The target is small ubiquitin-related modifier (SUMO).

Target sequence: MSNVYILHSLISPFFTLLLLFQEGVKTENDHINLKVAGQDGSVVQFKIKRHTPLSKLMKAYCERQGLSIRQIRFRFDGQPINETDTPAQLEMEDEDTIDVFQQQTGGFC

Starting nanobody, numbered sequentially along its chain: EVQLVESGGGLVQPGGSLRLSCAASGFAFSLASMAWFRQAPGKEREFVAESSKGGRLKYGASVVGRFTMSRDDSKNTVYLQMNSLRAEDTAVYYCAAHFRLSEDLSVNYWGQGTLVTVSS

This is the structural model for those sequences.
Amino acid sequence: MSNVYILHSLISPFFTLLLLFQEGVKTENDHINLKVAGQDGSVVQFKIKRHTPLSKLMKAYCERQGLSIRQIRFRFDGQPINETDTPAQLEMEDEDTIDVFQQQTGGFC
Amino acid sequence: EVQLVESGGGLVQPGGSLRLSCAASGFAFSLASMAWFRQAPGKEREFVAESSKGGRLKYGASVVGRFTMSRDDSKNTVYLQMNSLRAEDTAVYYCAAHFRLSEDLSVNYWGQGTLVTVSS
């Protein structure tokens, strides 16, 4: 966008709305796409702002999948994701994957 | 639990037509934006068409005027009518369902895709 002139904020609300849909450069910096991969091979894709706590994504995943957040764990690069972590803090990149695992139960065998 | 199953792909000659279907299950279909995307070999996934939950239609610049998307909420199905097909329309076509959860979070579900090949 730095090398592209913007003509059209003076033209009409329809052109302004179209530019908002084409403002990917600005919104790309604010959002990233993340994949959440289940043990069953399922993948759910989220688009999240880089500074939004990942707990929002984890809760949404559980609601949509009919899972209890207490019975599963989320990991990125093999490390647990804390409720206050953000994509920016974990240095996540577009199309990165979060893995979902069943929490171990039944004690030590 | 969420499933999107595309069908209707195949081999067609330039100038021909195809109708793709996407059967959806496992979510509240009327609350989702539904979309078609495509991905040609070696290229990034490209937006083709979208039907918002309010029924507003949008089309990618490369397909406007040739493709028509429709939606049948009674069958939990979306369709893509593709007319005047060209070789550059060759791609795997994906059905997607989009839910905006908040200003800062949304979720997408994707189908497995159906191959469309346009060649003589």

Every structure and binding outcome here is a computed prediction, with no measurements behind it.

## Trial 1: Positions 58, 101, 102 and 105

Is a binder with lysine 58 to arginine, leucine 101 to isoleucine, serine 102 to tryptophan and leucine 105 to glutamine predicted to bind worse than the starting design? Yes, worse, so the start remains the incumbent, the best design so far.

In the binder's CDR3 loop, Leu105 nestles against the target's Phe46, Ile48, Lys56 and Leu57, while Ser102 hydrogen-bonds to that lysine. Polar glutamine seems a poor match for this greasy patch, but the variant has no reliable pose, and any of the swaps could contribute.

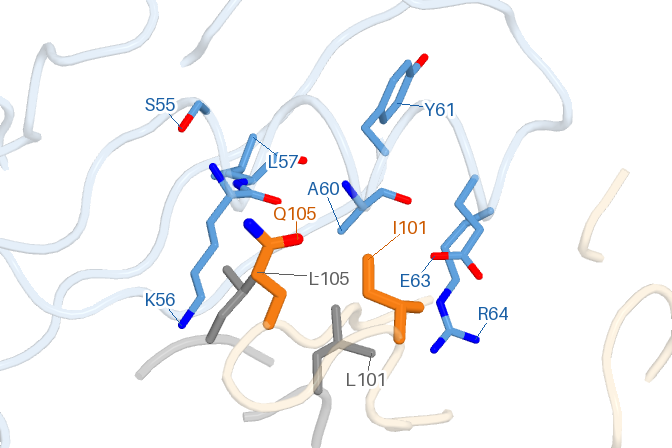
Leucine 105 to glutamine and leucine 101 to isoleucine, overlaid on the earlier pose near target Lys56, Leu57 and Ala60, with old side chains gray, new ones orange and target residues blue. The close-ups each come from a single predicted structure, whose polar contacts are dashed; the text follows the consensus of the predictions, so the two can differ.

## Trial 2: Positions 103, 106 and 109

If the binder carries glutamate 103 to lysine, serine 106 to tryptophan and tyrosine 109 to phenylalanine, does its predicted binding get stronger? No, it weakens.

The binder's Glu103 grazes target His31 and Lys49, Ser106 pairs backbone to backbone with target Lys47, and Tyr109 rests on target Val44. The variant's placement is uncertain, though a new positive charge near lysines, or tryptophan's bulk, could be unwelcome.

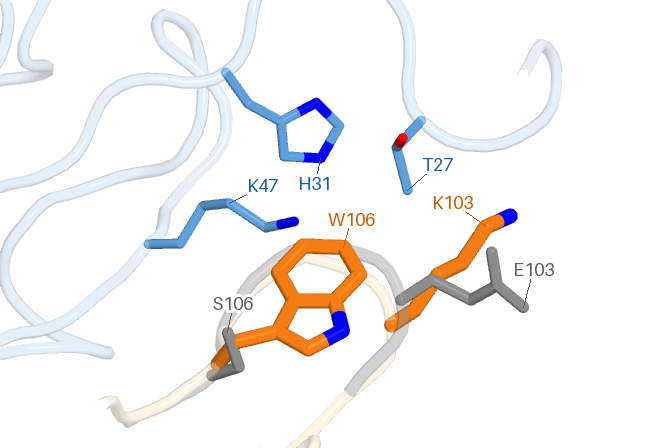
Serine 106 to tryptophan and glutamate 103 to lysine, with target Thr27, His31 and Lys47.

## Trial 3: Position 99

Is phenylalanine 99 to leucine likely to harm binding? No, it is predicted to be neutral, and the incumbent stays.

The binder's Phe99 lies against target Arg64, whereas leucine only brushes it in a shifted pose. That ring contact appears dispensable.

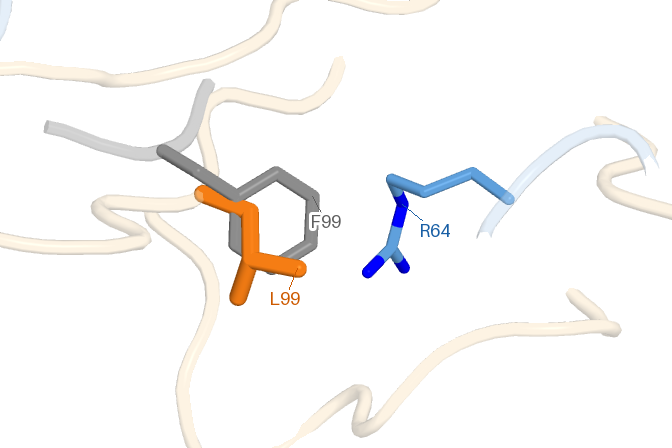
Phenylalanine 99 to leucine beside target Arg64, with the old binder overlaid on the new pose.

## Trial 4: Positions 104, 105 and 106

With aspartate 104 to glutamate, leucine 105 to serine and serine 106 to glycine, would the modelled binder hold on more firmly? No, far less firmly.

The binder's Asp104 forms a salt bridge with target Lys56, a hydrogen bond to Thr52 and a backbone pairing with Lys49. Glutamate keeps the charge but reaches farther, serine gives up leucine's hydrophobic bulk, and glycine loosens the backbone. Each could hurt, and no dependable pose emerges to help separate them.

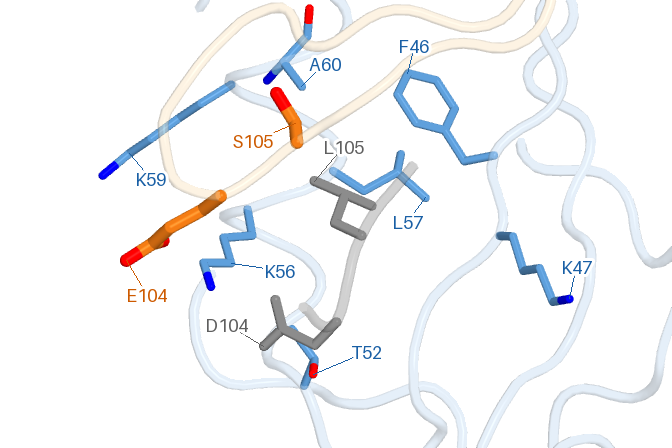
Aspartate 104 to glutamate and leucine 105 to serine, overlaid on the earlier pose near target Phe46, Thr52 and Lys56.

## Trial 5: Positions 101, 108 and 109

Does combining leucine 101 to glycine, asparagine 108 to threonine and tyrosine 109 to lysine make predicted binding worse? Yes, far worse.

In the incumbent, Leu101 skims target Phe46, Ala60 and Arg64, and Asn108 pairs its backbone with target Gln45. The variant cannot be placed with confidence. Extra loop flexibility may matter, as may replacing the ring on target Val44 with a charged chain.

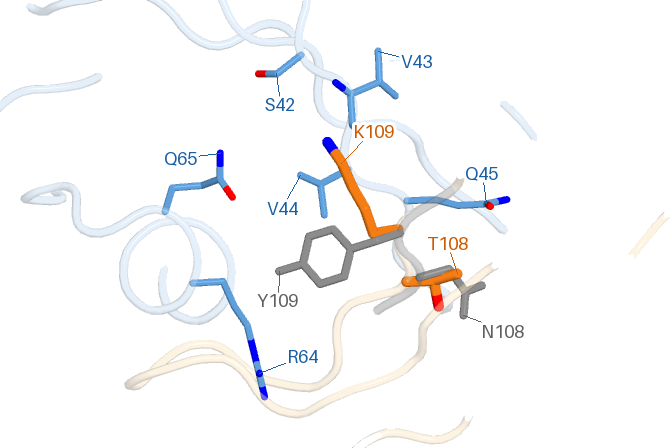
Asparagine 108 to threonine and tyrosine 109 to lysine, overlaid on the earlier pose near target Val44, Gln45 and Arg64.

## Trial 6: Position 99

Would phenylalanine 99 to tryptophan strengthen binding in the model? No, it would weaken it.

The binder's Phe99 leans on target Arg64, but the tryptophan variant has no convincing pose. Since the smaller leucine is tolerated, the double ring may simply be too large.

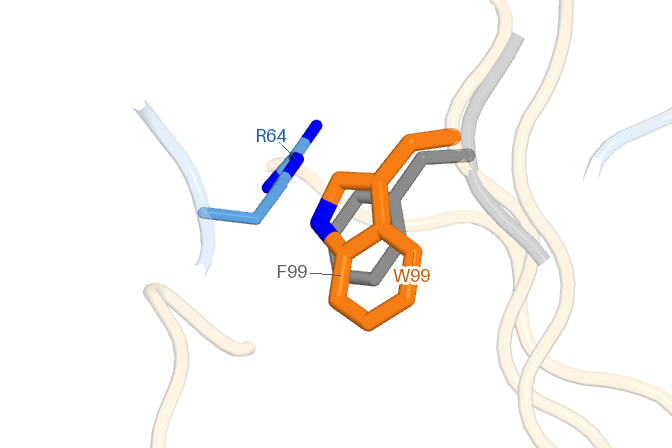
Phenylalanine 99 to tryptophan, with target Arg64.

## Trial 7: Positions 28, 98 and 99

Are alanine 28 to proline, histidine 98 to aspartate and phenylalanine 99 to leucine likely to be harmful together? No, they are predicted to help, and all carry forward into a new incumbent.

The contacts offer little explanation. Binder positions 28 and 98 make no lasting contact before or after, Leu99 just grazes target Arg64, and the shifted pose loses binder Trp110's hydrogen bond to target Gln45. Leucine alone is neutral, which points to the other swaps or the combination. Proline may stiffen CDR1, and aspartate may suit this lysine-rich surface.

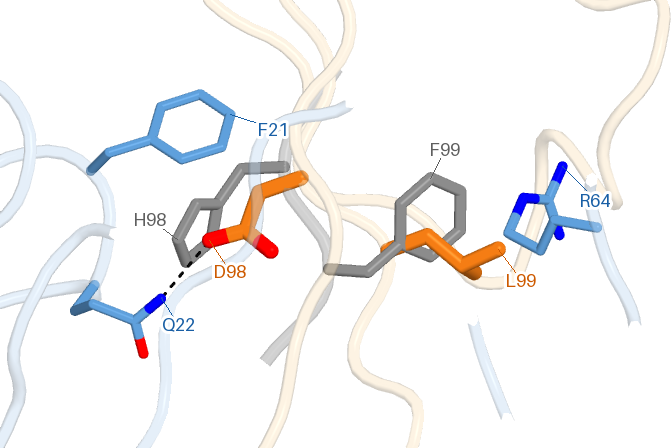
Histidine 98 to aspartate and phenylalanine 99 to leucine near target Phe21, Gln22 and Arg64, with the old binder overlaid on the new pose.

## Trial 8: Positions 35, 104 and 105

Would alanine 35 to threonine, aspartate 104 to glutamate and leucine 105 to phenylalanine give a firmer predicted hold? No, a much looser one.

The binder's Ala35 has no regular target contact, but Asp104 and Leu105 fit closely around target Lys56. Both replacements there preserve the chemistry while adding size, so shape may matter too. With several swaps and no trustworthy pose, that remains an inference.

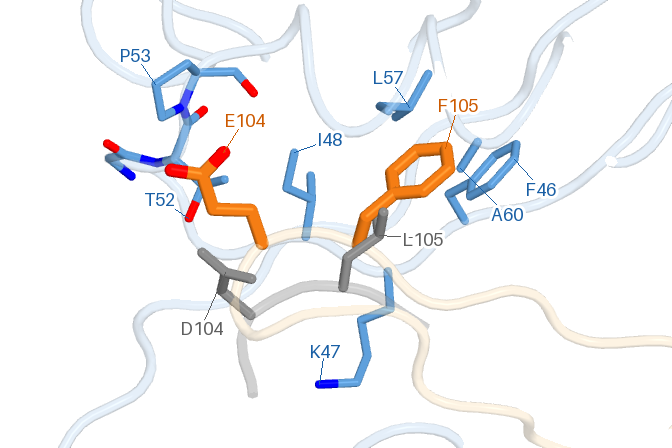
Aspartate 104 to glutamate and leucine 105 to phenylalanine, overlaid on the earlier pose near target Phe46, Ile48 and Thr52.

## Trial 9: Position 106

Is the serine 106 to valine variant computed to bind worse than the incumbent? No, they are comparable, and serine stays.

Valine keeps the backbone pairing with target Lys47 and adds packing against it. As the pose moves, binder Gly26 gains a backbone hydrogen bond to target Arg64, but binder Asp104 and Val107 stop packing on target Lys56 and Arg64, respectively. Gains and losses seem to cancel.

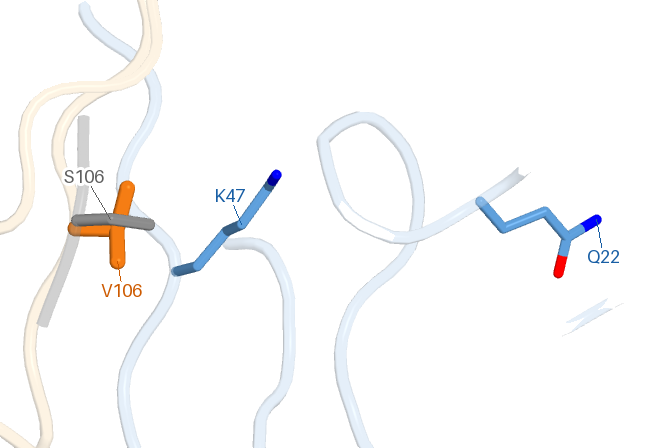
Serine 106 to valine, with target Gln22 and Lys47.

## Trial 10: Positions 58, 103 and 107

If the binder takes lysine 58 to arginine, glutamate 103 to glutamine and valine 107 to isoleucine, does predicted binding strengthen? No, it stays about the same, and none is kept.

Despite a shift in pose, binder position 58 remains out of steady contact, Gln103 brushes target His31 and Lys49 as glutamate does, and Ile107 covers target Phe46 and Arg64 as valine does. The charge at 103 looks inessential.

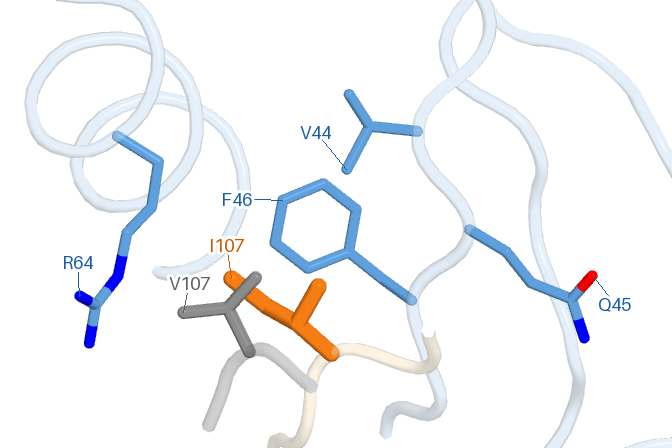
Valine 107 to isoleucine, with target Val44, Gln45, Phe46 and Arg64.

## Trial 11: Positions 33, 99, 100 and 102

Are serine 33 to aspartate, leucine 99 to asparagine, arginine 100 to asparagine and serine 102 to leucine likely to do harm? Yes, the prediction is much poorer.

Of these binder residues, only Ser102 has a firm contact, its hydrogen bond to target Lys56, which leucine's side chain cannot make. The others could affect the fold or the loop's shape, and the pose is too uncertain to assign blame.

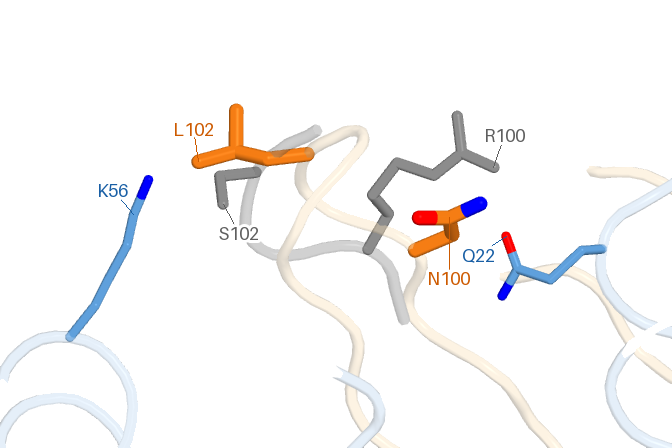
Serine 102 to leucine and arginine 100 to asparagine, overlaid on the earlier pose near target Gln22 and Lys56.

## Trial 12: Position 108

With asparagine 108 to isoleucine, would the modelled binder grip more firmly? Yes, and this variant becomes the incumbent.

Isoleucine preserves asparagine's backbone pairing with target Gln45 and adds packing on Gln45 and Lys47. In the adjusted pose, binder Ser106 also settles against target Lys47, and binder Trp110 regains its hydrogen bond to target Gln45. Isoleucine's branched shape favors an extended strand, and it probably covers the nonpolar stems of these polar side chains.

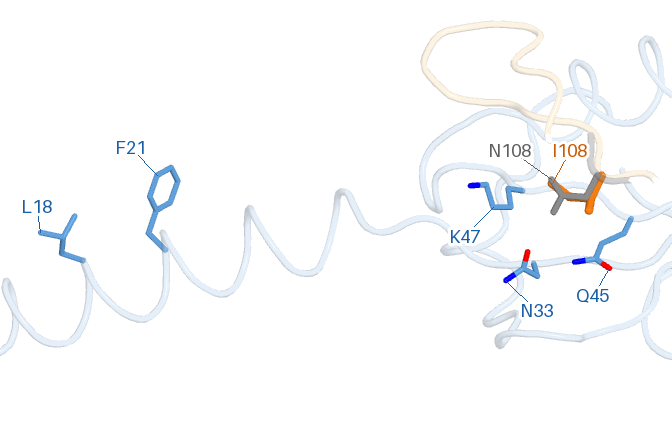
Asparagine 108 to isoleucine, with target Phe21, Asn33, Gln45 and Lys47.

## Trial 13: Position 108

Is the isoleucine 108 to arginine variant predicted to bind worse? Yes, far worse.

The backbone pairing with target Gln45 survives, but isoleucine's packing disappears. The pose changes, and target Lys47 loses both a salt bridge that binder Asp98 makes in the incumbent and its packing with binder Ser106. Binder Val107 also comes off target Arg64. Repulsion between the new arginine and target Lys47 is a plausible cause.

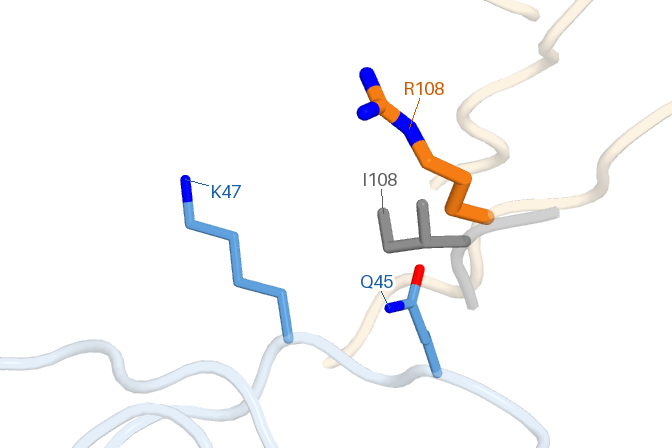
Isoleucine 108 to arginine, with target Gln45 and Lys47.

## Trial 14: Positions 26, 102, 103 and 105

Would glycine 26 to threonine, serine 102 to threonine, glutamate 103 to asparagine and leucine 105 to tyrosine strengthen predicted binding? No, it would weaken sharply.

The binder's Gly26 and Glu103 touch the target only lightly, and threonine retains Ser102's hydroxyl. Suspicion therefore falls on tyrosine, which is larger and more polar than the leucine lying against target Phe46, Ile48 and Leu57. No reliable pose or single swap confirms this.

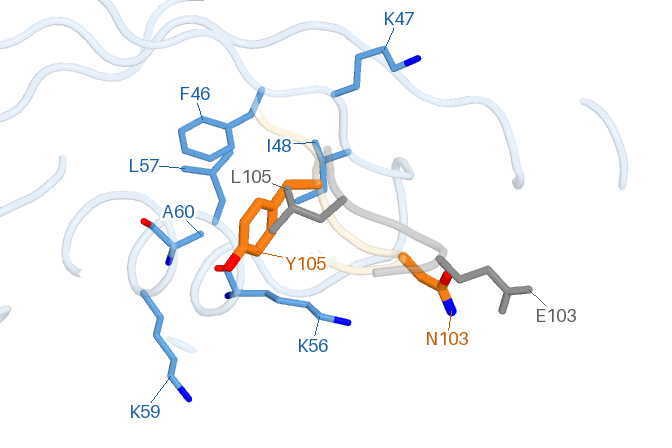
Leucine 105 to tyrosine and glutamate 103 to asparagine, overlaid on the earlier pose near target Phe46, Ile48 and Leu57.

## Trial 15: Positions 31, 33, 56 and 100

Are leucine 31 to glutamate, serine 33 to alanine, arginine 56 to leucine and arginine 100 to lysine likely to harm binding? No, they are predicted to be beneficial, and all enter the new incumbent.

None of these binder positions holds a steady contact before or after, so direct contacts do not explain the gain. The pose does shift. A more negative binder might suit this positive patch, or the loops might be better supported.

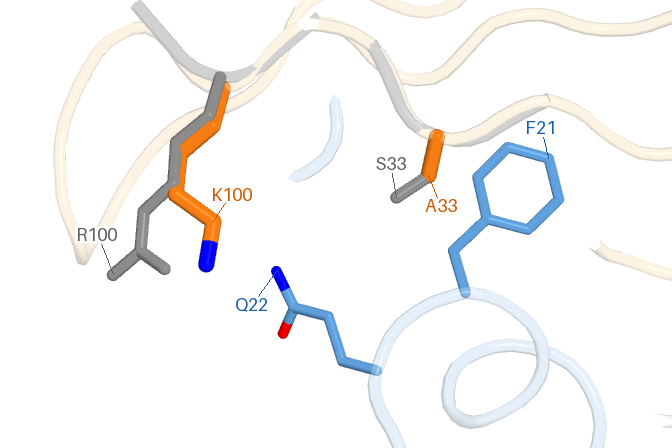
Serine 33 to alanine and arginine 100 to lysine near target Phe21 and Gln22, with the old binder overlaid on the new pose.

## Trial 16: Position 101

Would leucine 101 to glutamine give the binder a firmer computed hold? No, a weaker one, so leucine stays.

The binder's Leu101 lightly touches target Phe46, Ala60 and Arg64, while glutamine makes no lasting contact. Even at the rim of the interface, leucine may help shield the hydrophobic patch or support the loop.

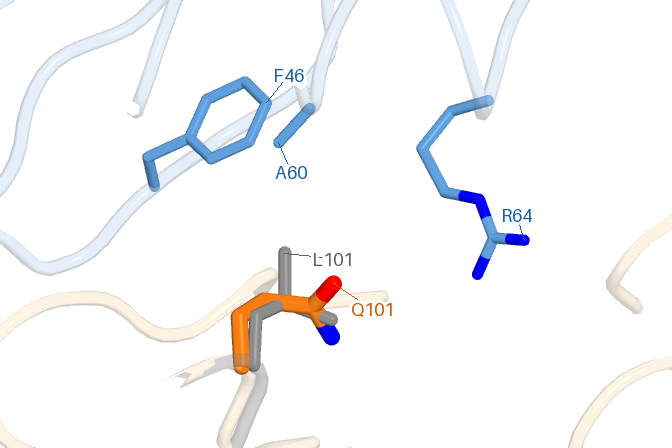
Leucine 101 to glutamine, with target Phe46, Ala60 and Arg64.

## What this target wants

The best design comes from trial 15 and carries the swaps from trials 7, 12 and 15. It is predicted to bind far better than the start, with a confidently modelled interface.

Its sequence: EVQLVESGGGLVQPGGSLRLSCAASGFPFSEAAMAWFRQAPGKEREFVAESSKGGLLKYGASVVGRFTMSRDDSKNTVYLQMNSLRAEDTAVYYCAADLKLSEDLSVIYWGQGTLVTVSS

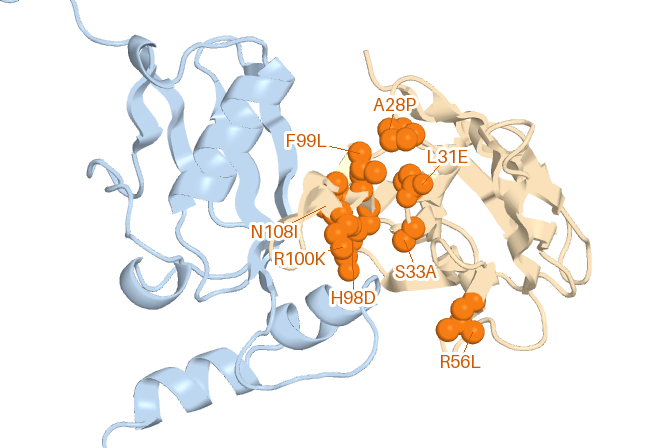
The whole final complex, with the target pale blue, the binder pale orange and side chains that differ from the start as orange spheres.

The predictions favor a CDR3 that runs along the target's strand, with the backbones of binder Asp104, Ser106 and Ile108 pairing with target Lys49, Lys47 and Gln45. Binder Leu105 sits against target Phe46, Ile48, Lys56 and Leu57, and Val107 covers target Phe46 and Arg64. Aliphatic side chains suit these binder positions, as they do 101 and 108, where isoleucine gives the clearest gain from a single swap.

Around that core, the models favor acidic and hydrogen-bonding groups. Binder Asp98 and Asp104 form salt bridges with target Lys47 and Lys56, while binder Tyr109 and Trp110 hydrogen-bond to target Arg64 and Gln45.

The predictions argue against tryptophan at binder position 99, glutamine at 101 and arginine at 108. Every variant altering Ser102, Asp104, Leu105 or Tyr109 also fares worse, though always with other swaps present, so keeping them is the cautious choice. Binder positions 106 and 107 appear to tolerate modest hydrophobic swaps, and residues with no direct contact are worth exploring too.